A histidine in a loop near the N-terminus marked the binding site on the target, the bacterial enzyme ditrans,polycis-undecaprenyl-diphosphate synthase ((2E,6E)-farnesyl-diphosphate specific). The binder was a nanobody, numbered here sequentially rather than by an antibody scheme. Every structure and every effect on binding came from computation, not experiment.

Target sequence: MSDFLVVPHHIAIVMDGNGRWATRRFLPRLAGHKQGVDSLRRCARACVQRGVSVLTVFAFSSENWNRPADEVSGLMELLAMALAREVPQLKKDGVRLYFVGERTGLSPKVREGLAKAEEATAENTRLVLNVCFNYGGRWDIAQAAASLSARGEAITESSLHGAMGMAHVPDPDLVIRTGGEMRISNFLLWQAAYSEFFFSDRLWPDFDESALDEAIAAFGGRERRFGKTSEQILSAHPHPMPG

Starting nanobody: QVQLVESGGGLVQAGGSLRLSCAASGNISKLDAMGWYRQTPGSQRELVATIKRLLGRFAGNTNYVDSVKGRFTISGDNAKNTVYLQMSSLKPEDTAVYYCNLLLYGSGPRHRKNYWGQGTQVTVSS

Backbone model:
């Protein structure tokens, strides 16, 4: 099917709405975050099945430090537990984990858990899953610049890009935000410069395969409407590329 | 600039086998996927098989049109930047011009680029 050729290479998602999901169901906010971890696992599998190469998710940010302390503490512990539980299945699914964010503010247990998860999945090739954990886009830019300065290297667009936390993958084609808000909230400020955006009213725990397909179809629909499909290009028998 | 060199087509009896190859060269550091399409006279070109490349390796995600599942296998050689289509149990309806395709990823949907080979004829006699 032609849909497969218009699938984004790299999807990045701001996962918003866990708290509201729980609140609407008269559950503690942590229950919504737990459900959000389950949704992440299903979304990663759906990306593998559709041929997406990179998935980046915004799990925590510097903005999360403005939330109540017990909620932030519970989220950190929940993610550590969820990572320990999910690594065997992610490894089996061919998912390679990367954690992007500031680690110095994390407990030793969380830091060790992140390192173990990266090691256990390092040889996987079906999907790169970047988990932005204790991350902010402004922080990322600042740390990249500071790193270059400390090494005595010139700061240019190229060198700065190479020092960013996501340098191991190309920039996202498609940025999705769930939960009804239409803003970037200090996510991938540098990397999203040329991304297409899709804003979903679904809360993150409700973001399923159908919602993902809707976002991918919108992305592919822009390509099909603006230009020719791969099938049309093949039918027209492409001319030799100018040298 | 990207160059695709296809080989391996030809005439074969029904039930027979062929192996197509496509070697990619040039500026391919952003290679996302390679694959094969085929076209018969009077029809639109159809996807046959694709293979993704991630972090320098042709491994993992393959996709096939239903009519070739179980008969065709796509694979890649990372060192040679070459993909192969092993075609087995060939049928007269597999007769087509087969085109190699290479997809580069870019900074957004408008910056993704497709490159195509010149095509190689596969003819399956009944």
């Amino acid at each position: 099917m032609s849909d497969f050729l218009v699938v984004p290479h790299h999807i990045a998602i701001v996962m918003d709405g866990n708290g509201r999901w729980a609140t609407r169901r008269f559950l503690p906010r942590l229950a919504g975050h737990k459900q959000g971890v389950d949704s992440l696992r299903r979304c990663a599998r759906a990306c593998v099945q559709r041929g997406v190469s990179v998935l980046t998710v915004f799990a925590f940010s510097s903005e999360n430090w403005n939330r109540p302390a017990d909620e932030v503490s519970g989220l950190m512990e929940l993610l550590a537990m969820a990572l320990a539980r999910e690594v065997p299945q992610l490894k089996k699914d061919g998912v390679r984990l990367y954690f992007v964010g500031e680690r110095t503010g994390l407990s030793p247990k969380v830091r060790e858990g992140l390192a173990k998860a990266e090691e256990a999945t390092a040889e996987n090739t079906r999907l790169v899953l970047n988990v932005c954990f204790n991350y902010g886009g402004r922080w990322d830019i600042a740390q990249a610049a500071a790193s270059l300065s400390a090494r005595g290297e010139a700061i240019t667009e190229s060198s700065l890009h190479g020092a960013m936390g996501m340098a191991h993958v190309p920039d996202p084609d498609l940025v999705i935000r769930t939960g009804g808000e239409m803003r970037i909230s200090n996510f991938l400020l540098w990397q999203a410069a040329y991304s297409e955006f899709f804003f979903s009213d679904r809360l993150w725990p409700d973001f399923d395969e159908s919602a993902l397909d809707e976002a991918i179809a919108a992305f592919g629909g822009r390509e099909r409407r603006f230009g020719k499909t791969s099938e049309q290009i093949l039918s027209a028998h492409p001319h030799p590329m100018p040298g | 600039q990207v160059q695709l060199v296809e080989s391996g087509g030809g005439l074969v009896q029904a039930g027979g086998s062929l192996r197509l190859s496509c070697a990619a060269s040039g500026n391919i550091s952003k290679l996302d996927a390679m694959g094969w399409y085929r076209q018969t006279p009077g029809s639109q070109r159809e996807l046959v098989a694709t293979i993704k490349r991630l972090l320098g390796r042709f491994a993992g995600n393959t996709n096939y049109v239903d009519s070739v599942k179980g008969r065709f296998t796509i694979s890649g050689d990372n060192a040679k930047n070459t993909v192969y289509l092993q075609m087995s149990s060939l049928k007269p309806e597999d007769t087509a011009v087969y085109y190699c395709n290479l997809l580069l990823y870019g900074s957004g949907p408008r910056h993704r680029k497709n490159y195509w080979g010149q095509g190689t004829q596969v003819t399956v006699s009944s």

At the outset, the binder's Asp32 in CDR1 and Tyr105 in CDR3 both lay against that histidine, His9. CDR2 met the target around Ser53, Arg96 and Val128, while CDR3 reached on toward Phe219 and Phe226.

The first trial examined the binder's Leu55 to Pro with Gly106 to Thr, and predicted binding was diminished. Leu55, in CDR2, had rested on the target's Arg96 and Val128, while Gly106, in CDR3, only grazed its Asp173. The variant could not be placed reliably. Both substitutions restricted the backbone, so either might have disturbed a loop.

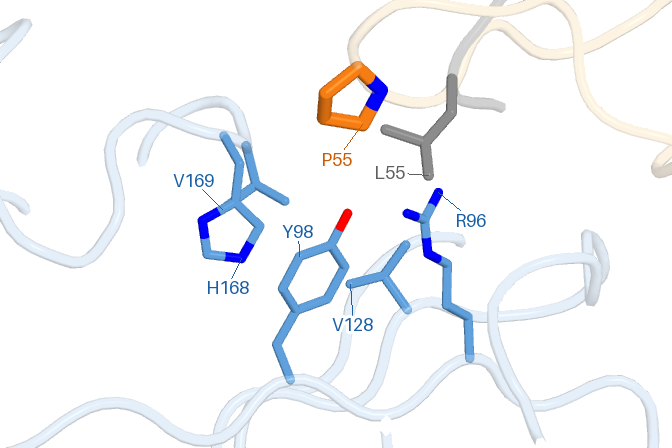
Leu55 to Pro beside the target's Arg96, Tyr98 and Val128, with the old side chain gray, the new one orange and target residues blue. Here and below, any dashes link polar atoms that lie close in one sampled model; only those that persist from model to model count as bonds in the text.

The Leu55 to Trp variant was compared with the working design, and its computed binding was worse. No dependable binding position emerged. Tryptophan kept the hydrophobic character, so the spot by the target's Arg96 and Val128 probably selected for size and shape too.

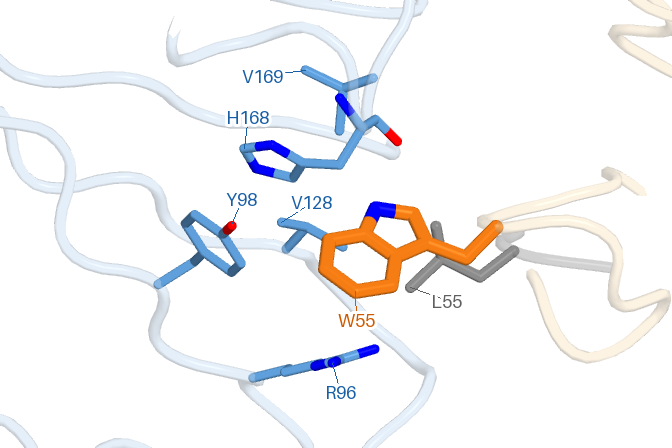
Leu55 to Trp near the target's Arg96, Tyr98 and Val128.

Adding Leu55 to Asp and Tyr105 to Gly was expected to make binding weaker. The complex became uncertain. Aspartate might have paired with the target's Arg96 but offered Val128 little nonpolar surface, and glycine removed the ring that had covered the target's His9 and Pro170. The two effects could not be separated.

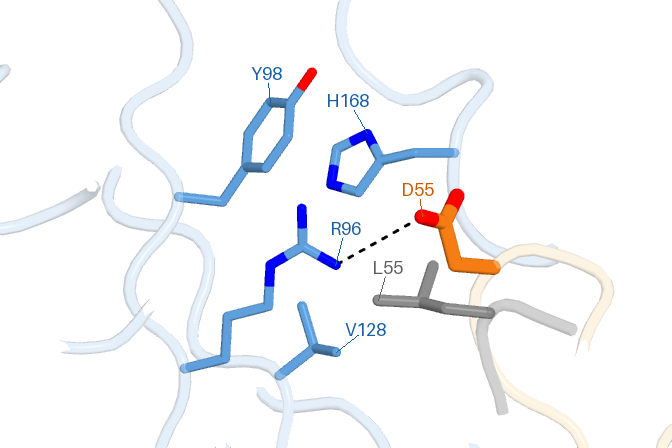
Leu55 to Asp near the target's Arg96, Val128 and His168.

Given Leu54 to Tyr and Arg57 to Leu, both in CDR2, the model expected diminished binding. Leu54 had lain against the target's Thr125, Leu127 and Val128. Arg57 had formed a salt bridge with its Glu123, though close to the like charge of Arg96. The variant had no well-defined placement, perhaps through crowding or the missing salt bridge.

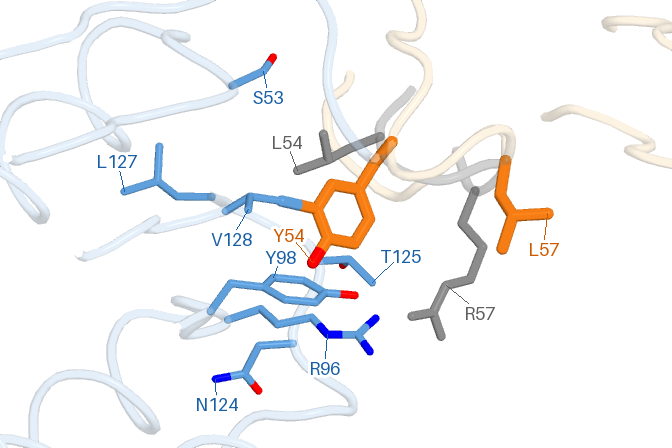
Leu54 to Tyr and Arg57 to Leu, with the target's Arg96, Thr125, Leu127 and Val128.

Predicted affinity was compromised for Tyr105 to Asn. The binder again failed to settle convincingly. A short polar amide presumably could not replace the broad face that an aromatic ring offered to the target's His9 and Pro170.

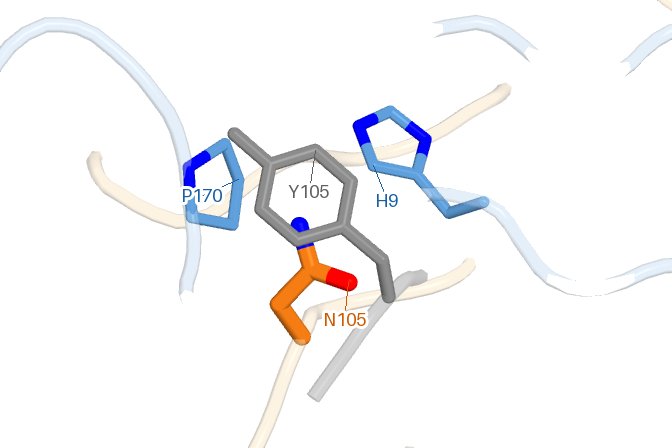
Tyr105 to Asn beside the target's His9 and Pro170.

After Lys52 to Arg and Tyr105 to Phe, the computed affinity was much higher. In CDR2, Lys52 had hydrogen-bonded to the target's Ser53 and the backbone of Gly51. Arginine, whose guanidinium can donate in several directions, bonded to the backbone of Val7, Pro8 and Gly51 and leaned on His9. Phe105 kept the tyrosine's contacts.

The binder also shifted, bringing its Asn61 into a hydrogen bond with the target's Ser53 and its Arg110 into a salt bridge with Glu196. The arginine's new bonds were a plausible cause of the gain, but neither substitution was tested alone. Both entered the working design.

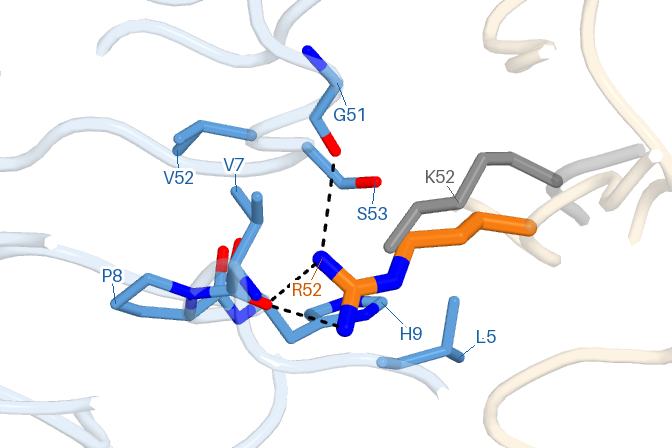
Lys52 to Arg among the target's Val7, Pro8, His9, Gly51 and Ser53.

The next trial examined Leu55 to Tyr with Leu103 to Arg, and predicted binding was greatly diminished. Leu55 by then nestled among the target's Arg96, Tyr98, Val128 and His168, while Leu103, in CDR3, had no consistent partner. No trustworthy complex resulted. The tyrosine may have fitted poorly, as tryptophan apparently had, though the new charge could also have contributed.

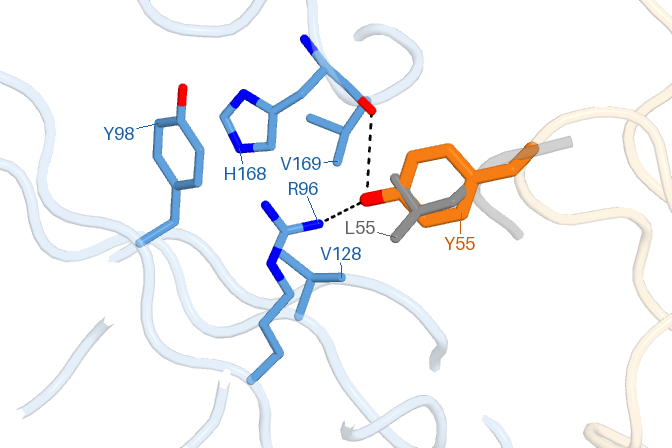
Leu55 to Tyr among the target's Arg96, Tyr98, Val128 and His168.

Against the working design, the Leu54 to Val variant was predicted to bind far better. Leucine had touched the target's Ser53, Leu127 and Val128, whereas valine touched only Ser53. The binder moved, however. Its Asp32 settled against His9, and the backbones of its Arg53 and Gly60 hydrogen-bonded to the target's Ser53 and Thr125, respectively. The shorter side chain probably let CDR2 seat more closely. Val54 was carried forward.

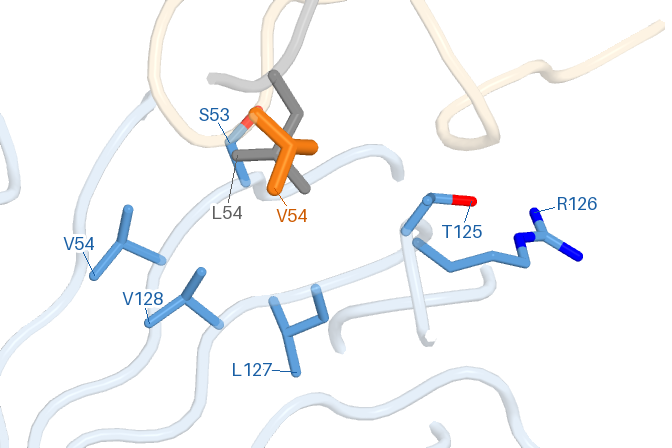
Leu54 to Val near the target's Ser53, Leu127 and Val128.

Adding the binder's Arg53 to Glu and Leu103 to Ile was expected to make binding tighter. Arg53 had engaged only the target's Ser53, through its own backbone. Glu53 kept that bond, lay against His9, and bonded to it through both backbone and side chain, a natural role for a carboxylate beside an imidazole. Ile103 touched the target's Phe4 and Leu5, as leucine by then had.

With a further shift, the binder's Asn63 bonded to the backbone of the target's Gln49, while Asp32 lost its hydrogen bond to His9. Both substitutions were kept, their separate contributions unknown.

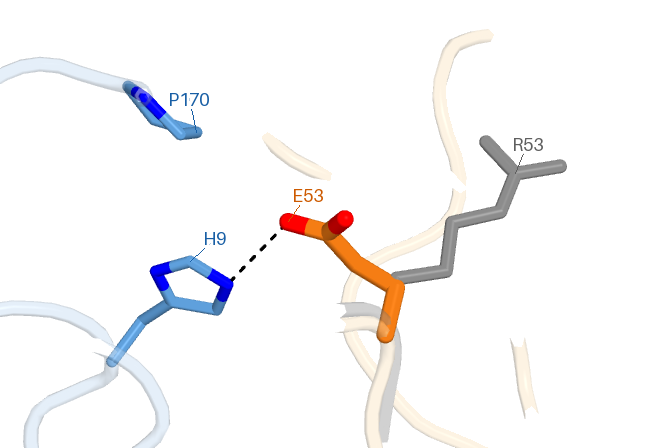
Arg53 to Glu beside the target's His9 and Pro170.

Given Ala33 to Trp in CDR1, the model expected sharply diminished binding. Alanine had sat against the target's Phe4, but tryptophan found no lasting contact. The binder was displaced, its Glu53 no longer resting on His9 and its Gly60 losing the bond to Thr125. There was apparently too little room for a large ring.

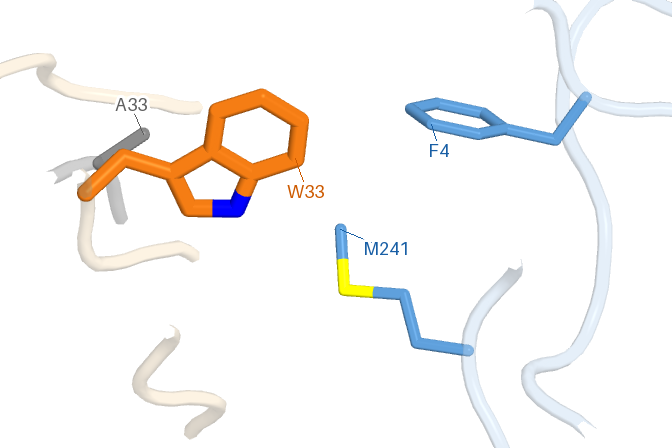
Ala33 to Trp with the target's Phe4 and Met241.

Predicted affinity was compromised for Gly108 to Ser with Arg112 to Asn, both in CDR3. Serine made fuller contact with the target's Tyr194 than glycine had. Arg112, however, had lain on the target's Leu5 and formed a salt bridge with Asp173, whereas asparagine merely brushed Glu223. The binder's Pro109 also left Phe219. These losses plausibly outweighed the gains.

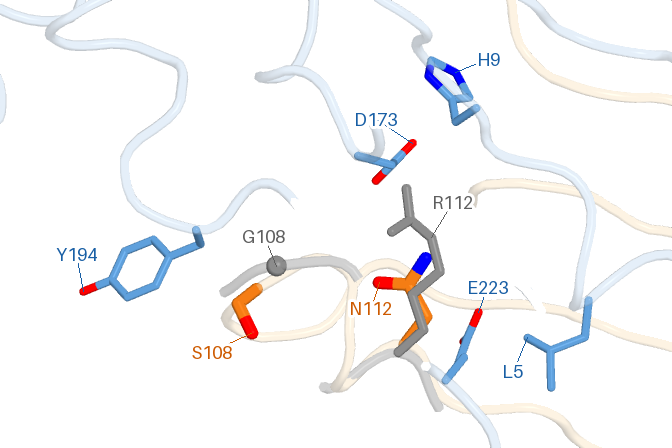
Arg112 to Asn and Gly108 to Ser, with the target's Leu5, Asp173, Tyr194 and Glu223.

After Glu53 to Arg and Phe105 to Tyr, which restored two starting residues, the computed affinity was lower. Tyr105 and Asp32 each gained a hydrogen bond to the target's His9, but Arg53 lost all of the glutamate's contacts with it. This suggested that the histidine was better engaged from CDR2, although the paired change left that unproven.

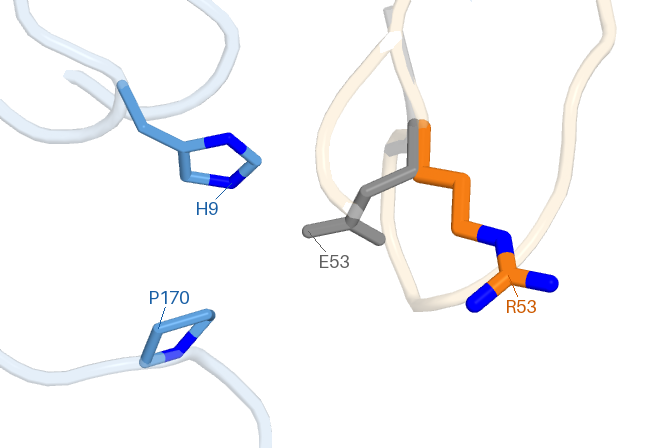
Glu53 to Arg beside the target's His9 and Pro170.

Another trial examined Arg52 to Gln with Arg110 to Met, and predicted binding was greatly diminished. Arg52 had combined its backbone partners with nonpolar contacts on the target's Phe4, His9 and Ser53. Arg110 had rested on the target's Phe226, near the like-charged Arg222. The variant's placement was unreliable. Shorter and neutral, glutamine probably could not span the same backbone oxygens, though methionine may have shared the blame.

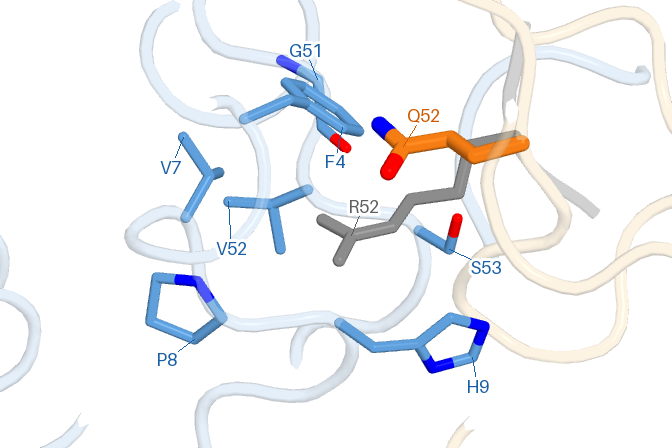
Arg52 to Gln, laid onto the earlier design's pose, near the target's Val7, Pro8, His9 and Gly51.

The variant with Lys30 to Arg and Asn114 to Tyr was predicted to bind worse than the working design. In CDR1, arginine lost the lysine's faint touch on the target's Pro170. Tyr114 leaned more fully on the target's Leu5, and Arg110 gained a salt bridge with Glu223, while Pro109 left Tyr194. These contacts did not clearly explain the decline.

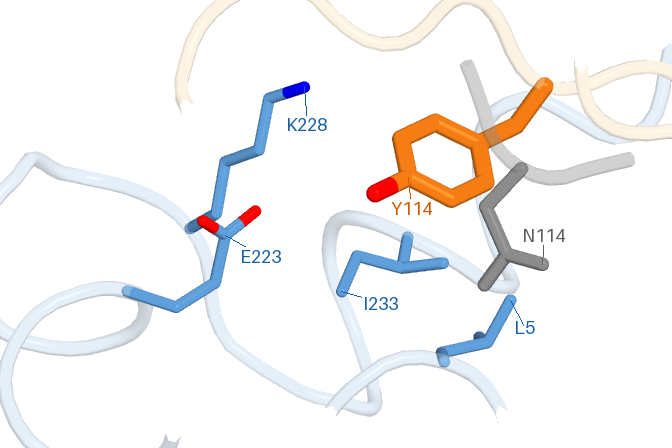
Asn114 to Tyr near the target's Leu5 and Glu223.

Adding Arg52 to Trp and Arg110 to Gly was expected to make binding much weaker. No credible arrangement was found. A rigid indole was unlikely to reproduce arginine's bonds to the target's backbone, and glycine left no side chain to cover its Phe226. Either loss could have mattered.

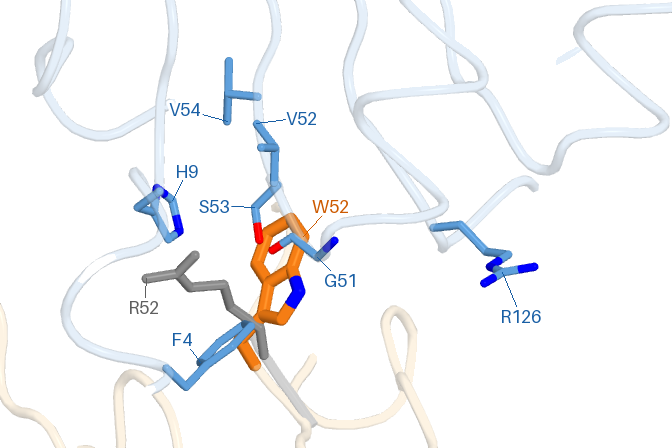
Arg52 to Trp, laid onto the earlier design's pose, near the target's Phe4, His9, Gly51 and Ser53.

Given Asp32 to His, the model expected severely diminished binding. Aspartate had lain against the target's His9, but the new histidine held no stable contact. As the binder shifted, Arg52 lost its bonds to the target's Val7 and Pro8, and Glu53 its backbone bond to His9. The small acid seemed to support its neighbours' network.

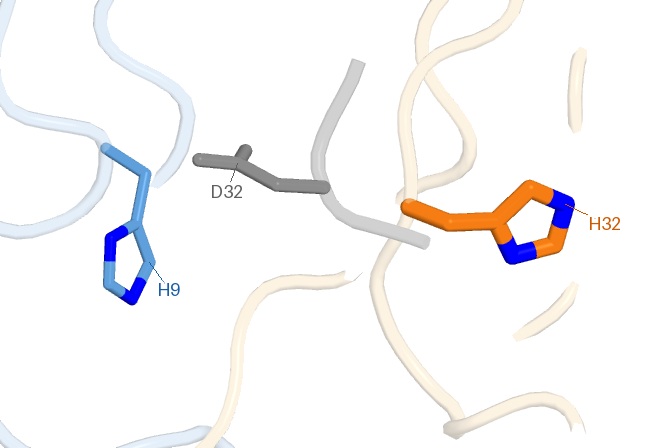
Asp32 to His beside the target's His9.

Predicted affinity was badly compromised for Asp32 to Asn with Ile103 to Tyr. The binder could not be positioned with any certainty. Asparagine removed the charge beside the target's His9, and tyrosine added bulk where isoleucine had met its Phe4 and Leu5. Either might have been responsible.

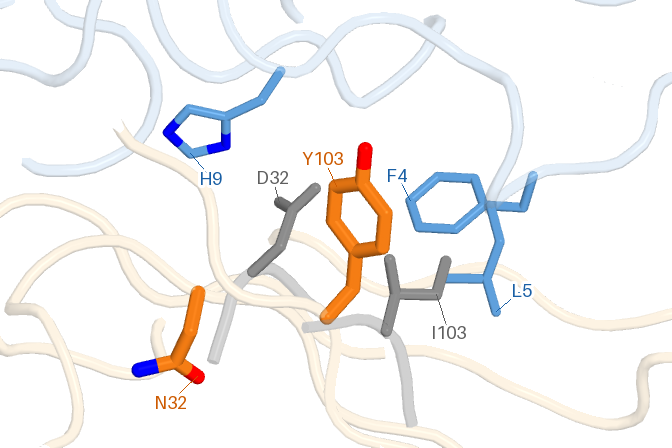
Ile103 to Tyr and Asp32 to Asn, with the target's Phe4, Leu5 and His9.

The best design overall therefore carried Lys52 to Arg, Arg53 to Glu, Leu54 to Val, Leu103 to Ile and Tyr105 to Phe. Its interface was modelled with confidence, and its predicted binding far exceeded that of the start.

Final nanobody: QVQLVESGGGLVQAGGSLRLSCAASGNISKLDAMGWYRQTPGSQRELVATIREVLGRFAGNTNYVDSVKGRFTISGDNAKNTVYLQMSSLKPEDTAVYYCNLILFGSGPRHRKNYWGQGTQVTVSS

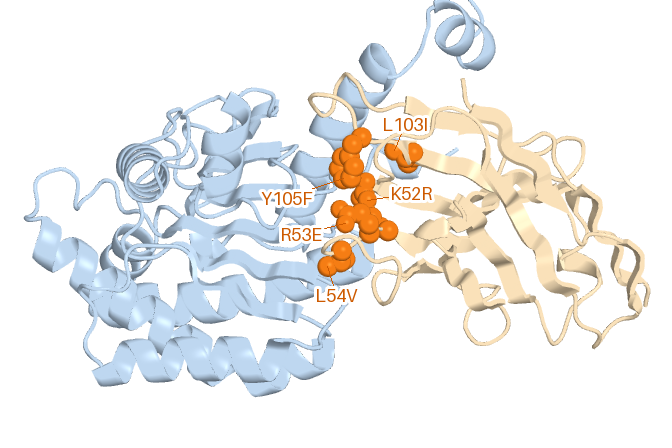
The whole final complex, with the target pale blue, the binder pale orange and side chains that differ from the start as orange spheres.

The predictions favored a binder that surrounded the target's His9, with acids at binder positions 32 and 53, an aromatic ring at 105, and an arginine at 52 reaching the target's backbone at Val7, Pro8 and Gly51. Elsewhere they favored modest nonpolar side chains: alanine at 33 against the target's Phe4, valine at 54 against Ser53, leucine at 55 against Arg96 and Val128, and an aliphatic residue at 103 against Phe4 and Leu5. Paired substitutions gave weaker support for keeping the binder's Arg110 on Phe226 and Arg112 beside Asp173. The changes to avoid were large rings at 33 and 55, histidine at 32, loss of the ring at 105 and, probably, added bulk at 54 or any replacement of Arg52.